# Mutating a minibinder against a Dabb family protein

The target is a Dabb family protein from Cytophagales.

Target sequence: MKSRRKFLNRLILALPLSYLPFVGTAQLKAKSRMIHQVFFWLNDDTSFEEFKAATKKLGSIGSVKEFKMGTPAPTEARDVVDSSYDLALNMVFDSLEDQNAYQVDPIHLKFIEQHADKWKEVKVYDFVLE

Starting binder sequence: QNEADVALIIQAIYFAYGGEKDEEKAIRALKEVAEKIREGEFSREDLERILNLAERFLKKKKLSPRVERALKKVIRELEKKIAAQ

Backbone model:
Amino acid sequence: MKSRRKFLNRLILALPLSYLPFVGTAQLKAKSRMIHQVFFWLNDDTSFEEFKAATKKLGSIGSVKEFKMGTPAPTEARDVVDSSYDLALNMVFDSLEDQNAYQVDPIHLKFIEQHADKWKEVKVYDFVLE
Amino acid sequence: QNEADVALIIQAIYFAYGGEKDEEKAIRALKEVAEKIREGEFSREDLERILNLAERFLKKKKLSPRVERALKKVIRELEKKIAAQ
Repeated sequence: MKSRRKFLNRLILALPLSYLPFVGTAQLKAKSRMIHQVFFWLNDDTSFEEFKAATKKLGSIGSVKEFKMGTPAPTEARDVVDSSYDLALNMVFDSLEDQNAYQVDPIHLKFIEQHADKWKEVKVYDFVLE
Repeated sequence: QNEADVALIIQAIYFAYGGEKDEEKAIRALKEVAEKIREGEFSREDLERILNLAERFLKKKKLSPRVERALKKVIRELEKKIAAQ
């Protein structure tokens, strides 16, 4: 217990707070709903269908309010439209605390353990709904 | 209890090697992971889970030589712990 707290404190200094399991305060505040968007560029040797099926399981995590997956839309090419990714996720959370709970959920940790070496690039956009 | 520490280590490796753009932060996080592995008590199975992740990342992702070196240090600590079992 003492060793884990020391380890956590040192990790907080090194990593964004949103990536650590309980770093947030136990504050009872009005929830700020947020969107967690993830865009994957897969390795050439990654099966798209297998990766998609594995990723779909993330939607079953209890703190995820809404989960959608998609691929680049067949819209007209424009310089401001990045259609180079393979798979997109859009997840809704009721709070930062729920997003933190997602990050440490056993399903998410297993996904990282099994599949995080299957993409060559990932982009994440987290934003608060107005 | 021990599963919570394994989860933290897995997340720290993933974020430091797979997602962190600040090289110094990534190196610092990987050094903390190496120390936790060295000082902590983990089953052979848990050490092998972490090692498998770290080796796959090292193989599949190409980052700066300094971050790569820090991940290799984590791998060496894992190998030492496994061999001591």

All structures here are computed, so every effect on binding is a prediction rather than a measurement.

## L8I/F15R

In comparison to the starting design, the binder carrying L8I/F15R shows a predicted gain in affinity. The starting design cannot be placed reliably on the target, whereas the mutant rests I8, in helix 1, against target L11. R15 replaces an aromatic ring on the same helix with a positive charge but finds no consistent partner. Either mutation could be responsible. Both are kept, and this mutant becomes the parent, the best design so far, on which further mutations are made.

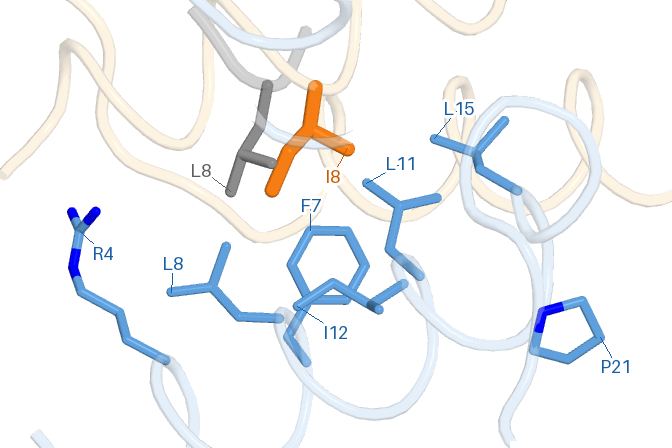
L8I, with the old side chain gray, the new one orange, and target residues including F7, L8, L11 and I12 blue. Throughout, dashed lines are the polar contacts of just the one model drawn; some don't hold up in repeat predictions, and the text doesn't count them.

## E41D/K62Y

With E41D/K62Y, the binder's predicted hold on the target is looser. Both positions lie in binder loops. E41 has no regular partner, but K62 donates a hydrogen bond to the backbone of target K120. The mutant has no well-defined placement, perhaps because a rigid tyrosine cannot reproduce that bond, although D41 may contribute.

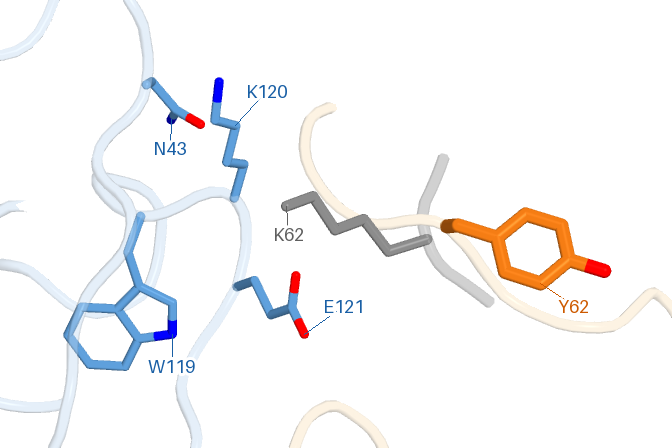
K62Y laid onto the parent's pose, with target N43, W119, K120 and E121.

## A12P/E35W

In the A12P/E35W mutant, recognition of the target is predicted to be poorer. Neither position makes a lasting contact, before or after. The binder shifts, bringing its A7 against target V104 and L109 and its I10 against target E113, so the contacts do not explain the loss. Proline lacks the backbone amide hydrogen that a helix needs and may distort helix 1.

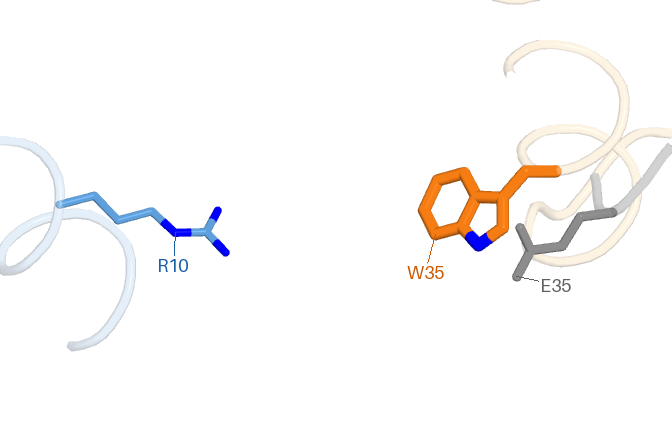
E35W, shown with target R10.

## D5H/K62E

Carrying D5H/K62E, the design is expected to be a weaker binder than the parent. D5, in helix 1, only grazes target R4 and L8, while binder K62 bonds to the backbone of target K120. Glutamate cannot donate that hydrogen bond, and histidine removes a negative charge near the target's arginine. Either could explain why the mutant no longer docks convincingly.

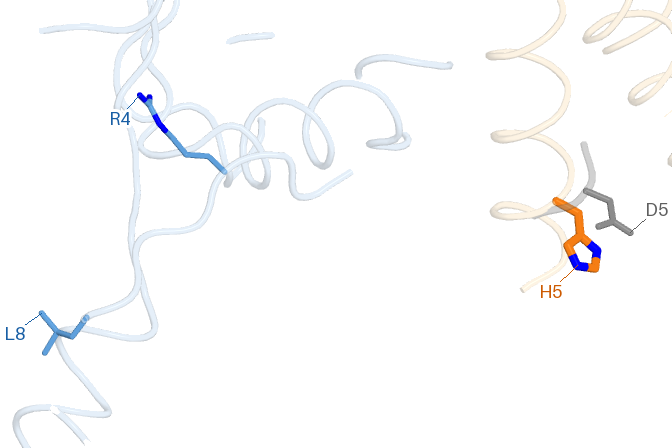
D5H, shown with target R4 and L8.

## D5V/E32K

The binder bearing D5V/E32K is predicted to engage the target far less tightly than the parent does. In the parent, D5 lies near target R4, and E32, in helix 2, brushes target F7 and R10. The mutant has no dependable binding position. Charges act at a distance, so removing both acids and adding a lysine may cost attraction to this basic stretch of the target.

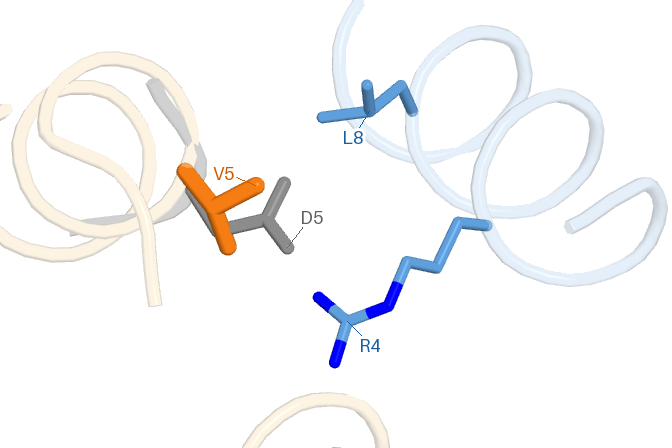
D5V laid onto the parent's pose, with target R4 and L8.

## V33Y/R56D

In comparison to the parent, the binder carrying V33Y/R56D shows a large loss of predicted affinity. R56, in helix 3, forms a salt bridge with target D117 and a hydrogen bond to the backbone of target E113. Aspartate can supply neither and would repel both acids, a likely reason that the placement becomes uncertain. Binder V33 has no steady partner on the target, but a bulky tyrosine there might disturb the fold.

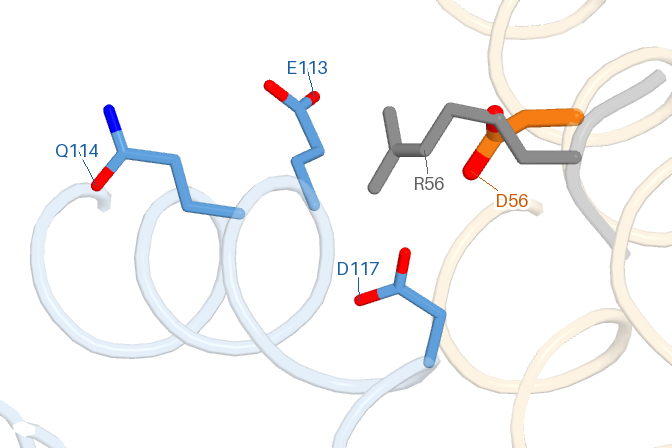
R56D, shown with target E113, Q114 and D117.

## E32D

With E32D, the binder's modelled hold on the target is looser. The side chain keeps its charge but is one carbon shorter, and its light contact with target F7 and R10 disappears. Binder A7 gains packing against target L109 without making up the difference. Glutamate's reach, or its greater preference for helices, may matter in this parent.

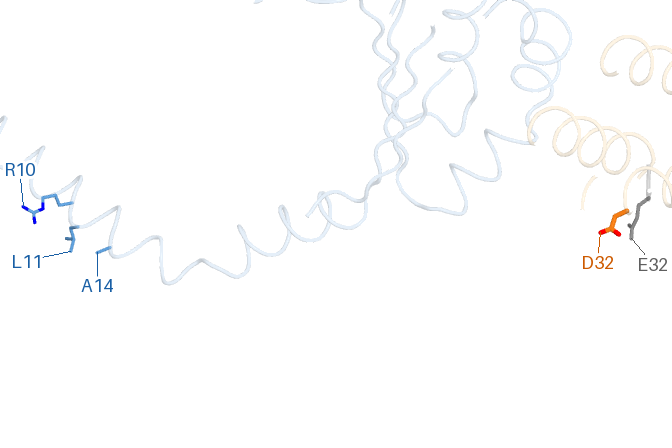
E32D, shown with target R10, L11 and A14.

## Y14S

In the Y14S mutant, predicted recognition of the target is poorer. Y14 projects from helix 1 onto target I112, A116 and W119, a nonpolar patch well suited to an aromatic ring. Serine is too small to cover it, and the mutant finds no clear docking position. With the rest of this parent unchanged, the ring appears to help seat the binder.

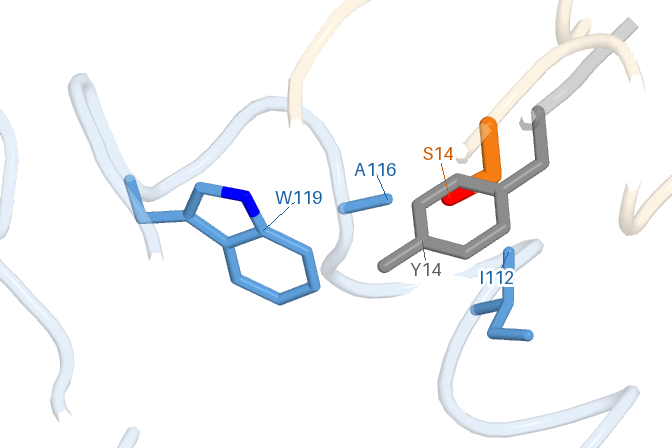
Y14S, shown with target I112, A116 and W119.

## D5N/R49K

Carrying D5N/R49K, the design is expected to be a much weaker binder than the parent. R49, in helix 3, forms a salt bridge with target E113, and binder D5 lies near target R4. Lysine keeps the charge but lacks arginine's reach and forked hydrogen-bonding group, while asparagine neutralizes position 5. The mutant cannot be placed reliably, and the two effects cannot be separated.

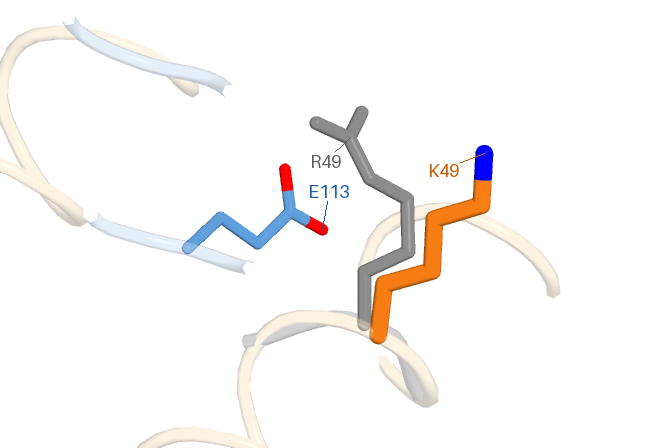
R49K laid onto the parent's pose, with target E113.

## I10A/E20M

The binder bearing I10A/E20M is predicted to engage the target far less tightly than the parent does. Binder I10 only skims target E113, and E20, in a binder loop, has no regular partner, so the contacts say little about why a defined pose is lost. Trimming isoleucine to alanine might loosen the packing of helix 1 within the binder.

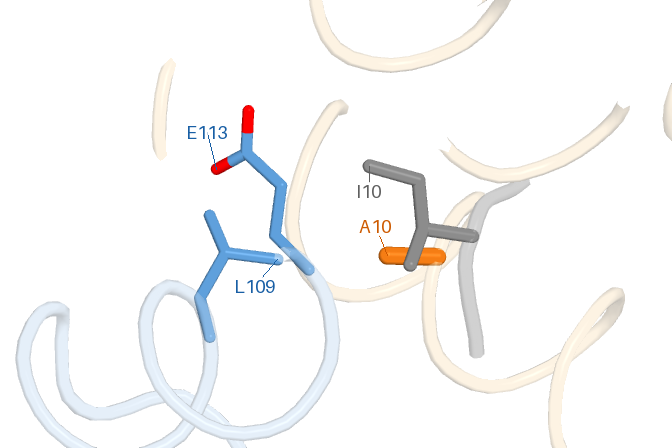
I10A, shown with target L109 and E113.

## I8Y/V33L

In comparison to the parent, the binder carrying I8Y/V33L shows a loss of computed affinity. Where I8 lies against target L11, the larger Y8 meets target Y19. Binder L33, like the valine before it, makes no lasting contact. The binder moves, and its K60 gains a salt bridge with target D45, but these new contacts apparently do not add up to a better fit.

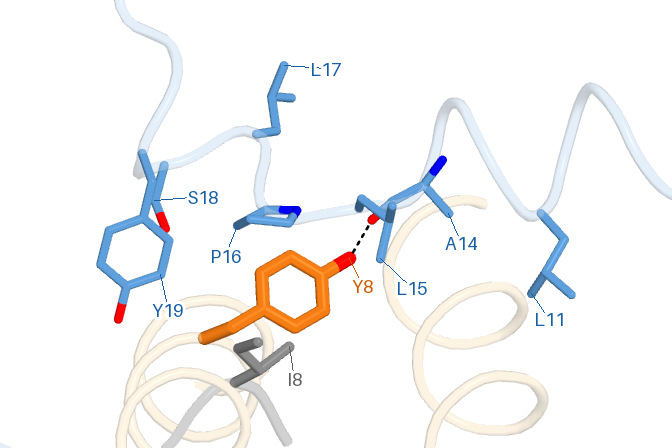
I8Y, shown with target residues including L11, L15 and Y19.

## Y14S/Y17I

With Y14S/Y17I, the binder's predicted hold on the target is tighter. S14 now only grazes target I112 and A116, and I17 gives up the light contact that Y17 makes with target A116, D117 and W119. The binder settles differently: its I10 lies against target E113, its K60 pairs with target D45, and its K61 bonds to the backbone of target A116.

Because Y14S alone is unfavorable, Y17I makes the difference in this background. Removing both rings from helix 1 may give the lysines room to reach the target's loops. This mutant becomes the parent.

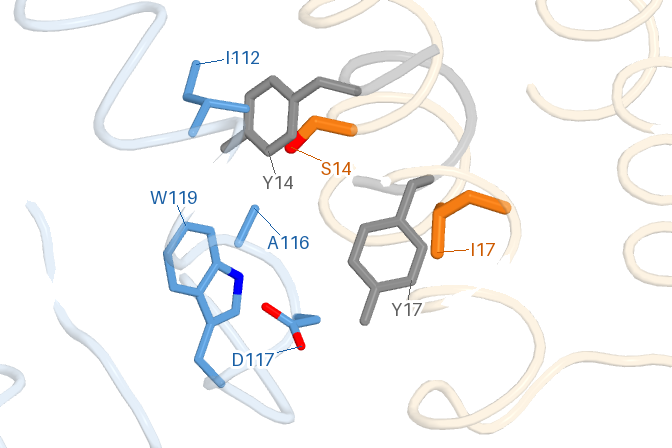
Y14S/Y17I, shown with target I112, A116, D117 and W119.

## E3I/F57Y

In the E3I/F57Y mutant, recognition of the target is predicted to be much poorer. F57, in helix 3, rests against target A116 and D117, whereas binder E3 has no consistent partner. The mutant lacks a settled placement. Tyrosine's added hydroxyl may crowd a snug contact or be buried without a hydrogen bond, although an effect of E3I is not excluded.

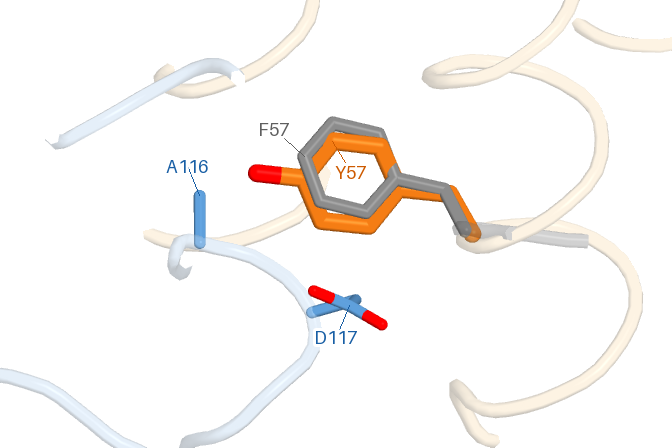
F57Y laid onto the parent's pose, with target A116 and D117.

## E3Y/K61A

Carrying E3Y/K61A, the design is expected to be a far weaker binder than the parent. From the loop after helix 3, K61 hydrogen-bonds to the backbone of target A116 and W119. Alanine's methyl group cannot do this, which plausibly explains why docking becomes uncertain. Binder E3 has no steady contact to lose, but its replacement again clouds the attribution.

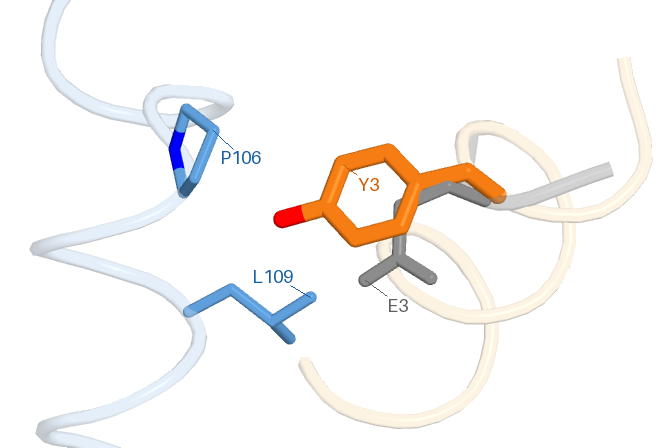
E3Y laid onto the parent's pose, with target P106 and L109.

## G18N

The binder bearing G18N is predicted to engage the target far more tightly than the parent does. G18, in helix 1, has no side chain and merely brushes target V122. N18 hydrogen-bonds to the backbone of target A116 and to target W119, and also lies against that tryptophan. Binder K61 gains packing against target D117.

A compact amide can both donate and accept hydrogen bonds, which seems to suit a loop offering backbone groups beside an indole ring. The gain belongs to this single mutation, which joins the parent.

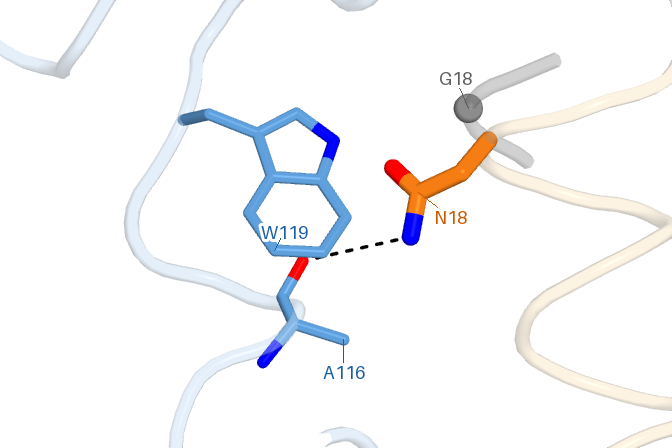
G18N, shown with target A116 and W119.

## R56H

In comparison to the new parent, the binder carrying R56H shows a large loss of predicted affinity. R56 lies along target D117, forms a salt bridge with it and bonds to the backbone of target E113. Histidine is shorter and mostly uncharged at neutral pH, and the mutant has no reliable placement. This isolates position 56 and suggests that it needs arginine's reach and charged tip.

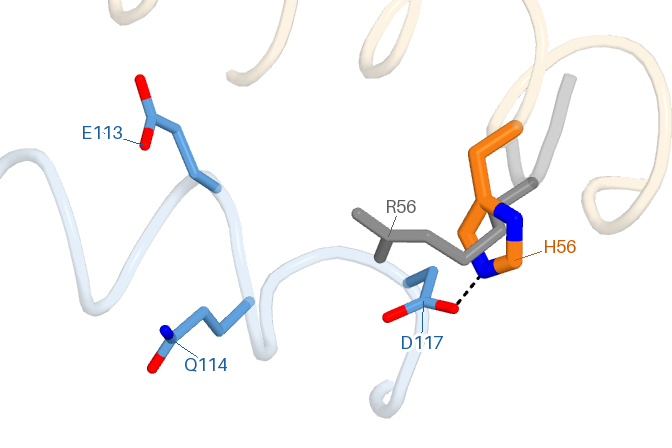
R56H, shown with target E113, Q114 and D117.

## K60R/K61M

With K60R/K61M, the binder's computed hold on the target is much looser. R60 keeps the salt bridge with target D45 and adds both a salt bridge and a backbone hydrogen bond with target D117. M61 still lies against target D117 but loses lysine's bonds to the backbone of target A116 and W119. Together with E3Y/K61A, this points to the importance of the K61 amino group, though neither mutant isolates it.

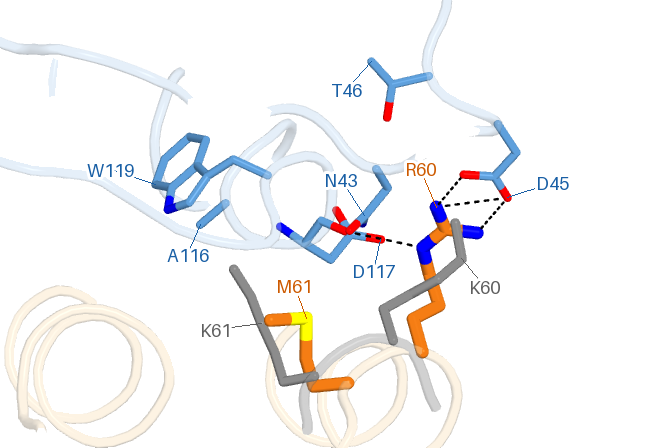
K60R/K61M, shown with target residues including D45, A116, D117 and W119.

## E24A/E32D

In the E24A/E32D mutant, predicted recognition of the target is essentially intact. Neither helix 2 position holds a contact, before or after. E32D is costly in the earlier parent, where E32 brushes the target, so its tolerance here may reflect the changed pose, unless E24A compensates. With no clear gain, the parent is retained.

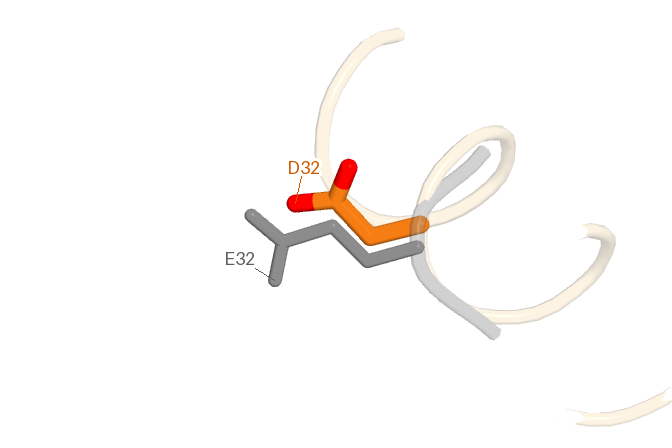
E32D, with no target residue close enough to be drawn.

## L53I/R56M

Carrying L53I/R56M, the design is expected to be a much weaker binder than the parent. L53 rests against target E113, one helical turn from binder R56. Methionine is long but cannot replace arginine's salt bridge or backbone hydrogen bond, and isoleucine branches closer to the backbone than leucine does. The mutant loses a defined pose, as with the other R56 replacements, so the share due to L53I is unknown.

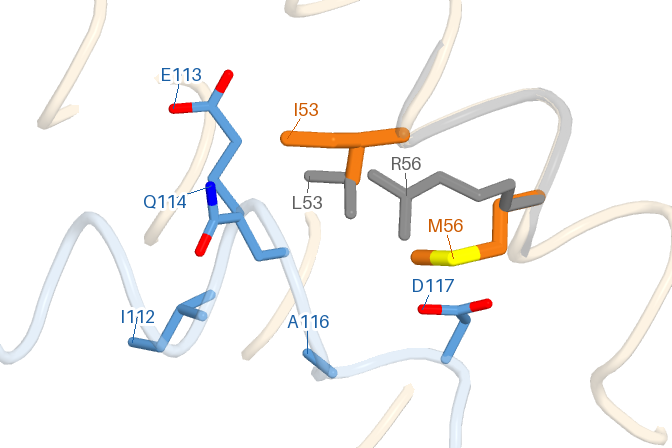
L53I/R56M laid onto the parent's pose, with target residues including E113, A116 and D117.

## The combined design: L8I/Y14S/F15R/Y17I/G18N

The best design overall carries L8I/Y14S/F15R/Y17I/G18N. It is predicted to bind far better than the starting design, and its interface is modelled with confidence.

Final binder sequence: QNEADVAIIIQAISRAINGEKDEEKAIRALKEVAEKIREGEFSREDLERILNLAERFLKKKKLSPRVERALKKVIRELEKKIAAQ

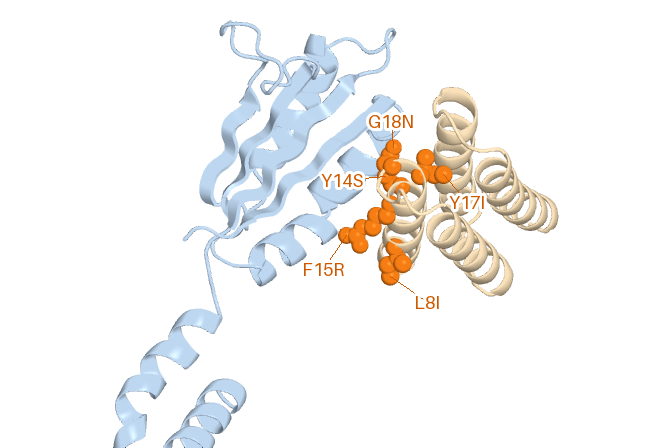
The whole final complex, with the target pale blue, the binder pale orange and the side chains that differ from the start as orange spheres.

## What this target wants from a binder

The predictions favor a binder that lays helices 1 and 3 against the target's helical stretch from Q103 to Q114 and the following loop containing A116, D117 and W119.

On helix 1, they favor modest nonpolar side chains alongside hydrogen-bonding ones. Binder A7 and Q11 meet target L109, binder I10 meets target E113, and binder Q11 and R15 bond to target Q103. The clearest single gain comes from asparagine at position 18, facing target A116 and W119. Serine at 14 is favored with isoleucine at 17, but not with tyrosine there.

On helix 3 and the loop beyond it, they favor long, positively charged side chains. Binder R49, R56 and K60 pair with target E113, D117 and D45, respectively, while binder K61 bonds to the target's loop backbone. Among these charges, binder L53 and F57 supply nonpolar packing.

The predictions argue most directly against replacing R56. Paired mutations also counsel against removing the amino group of K61, shrinking I10 or putting proline in helix 1. Even R49K and F57Y occur in mutants with large predicted losses, so chemical similarity alone is a poor guide to what this interface tolerates.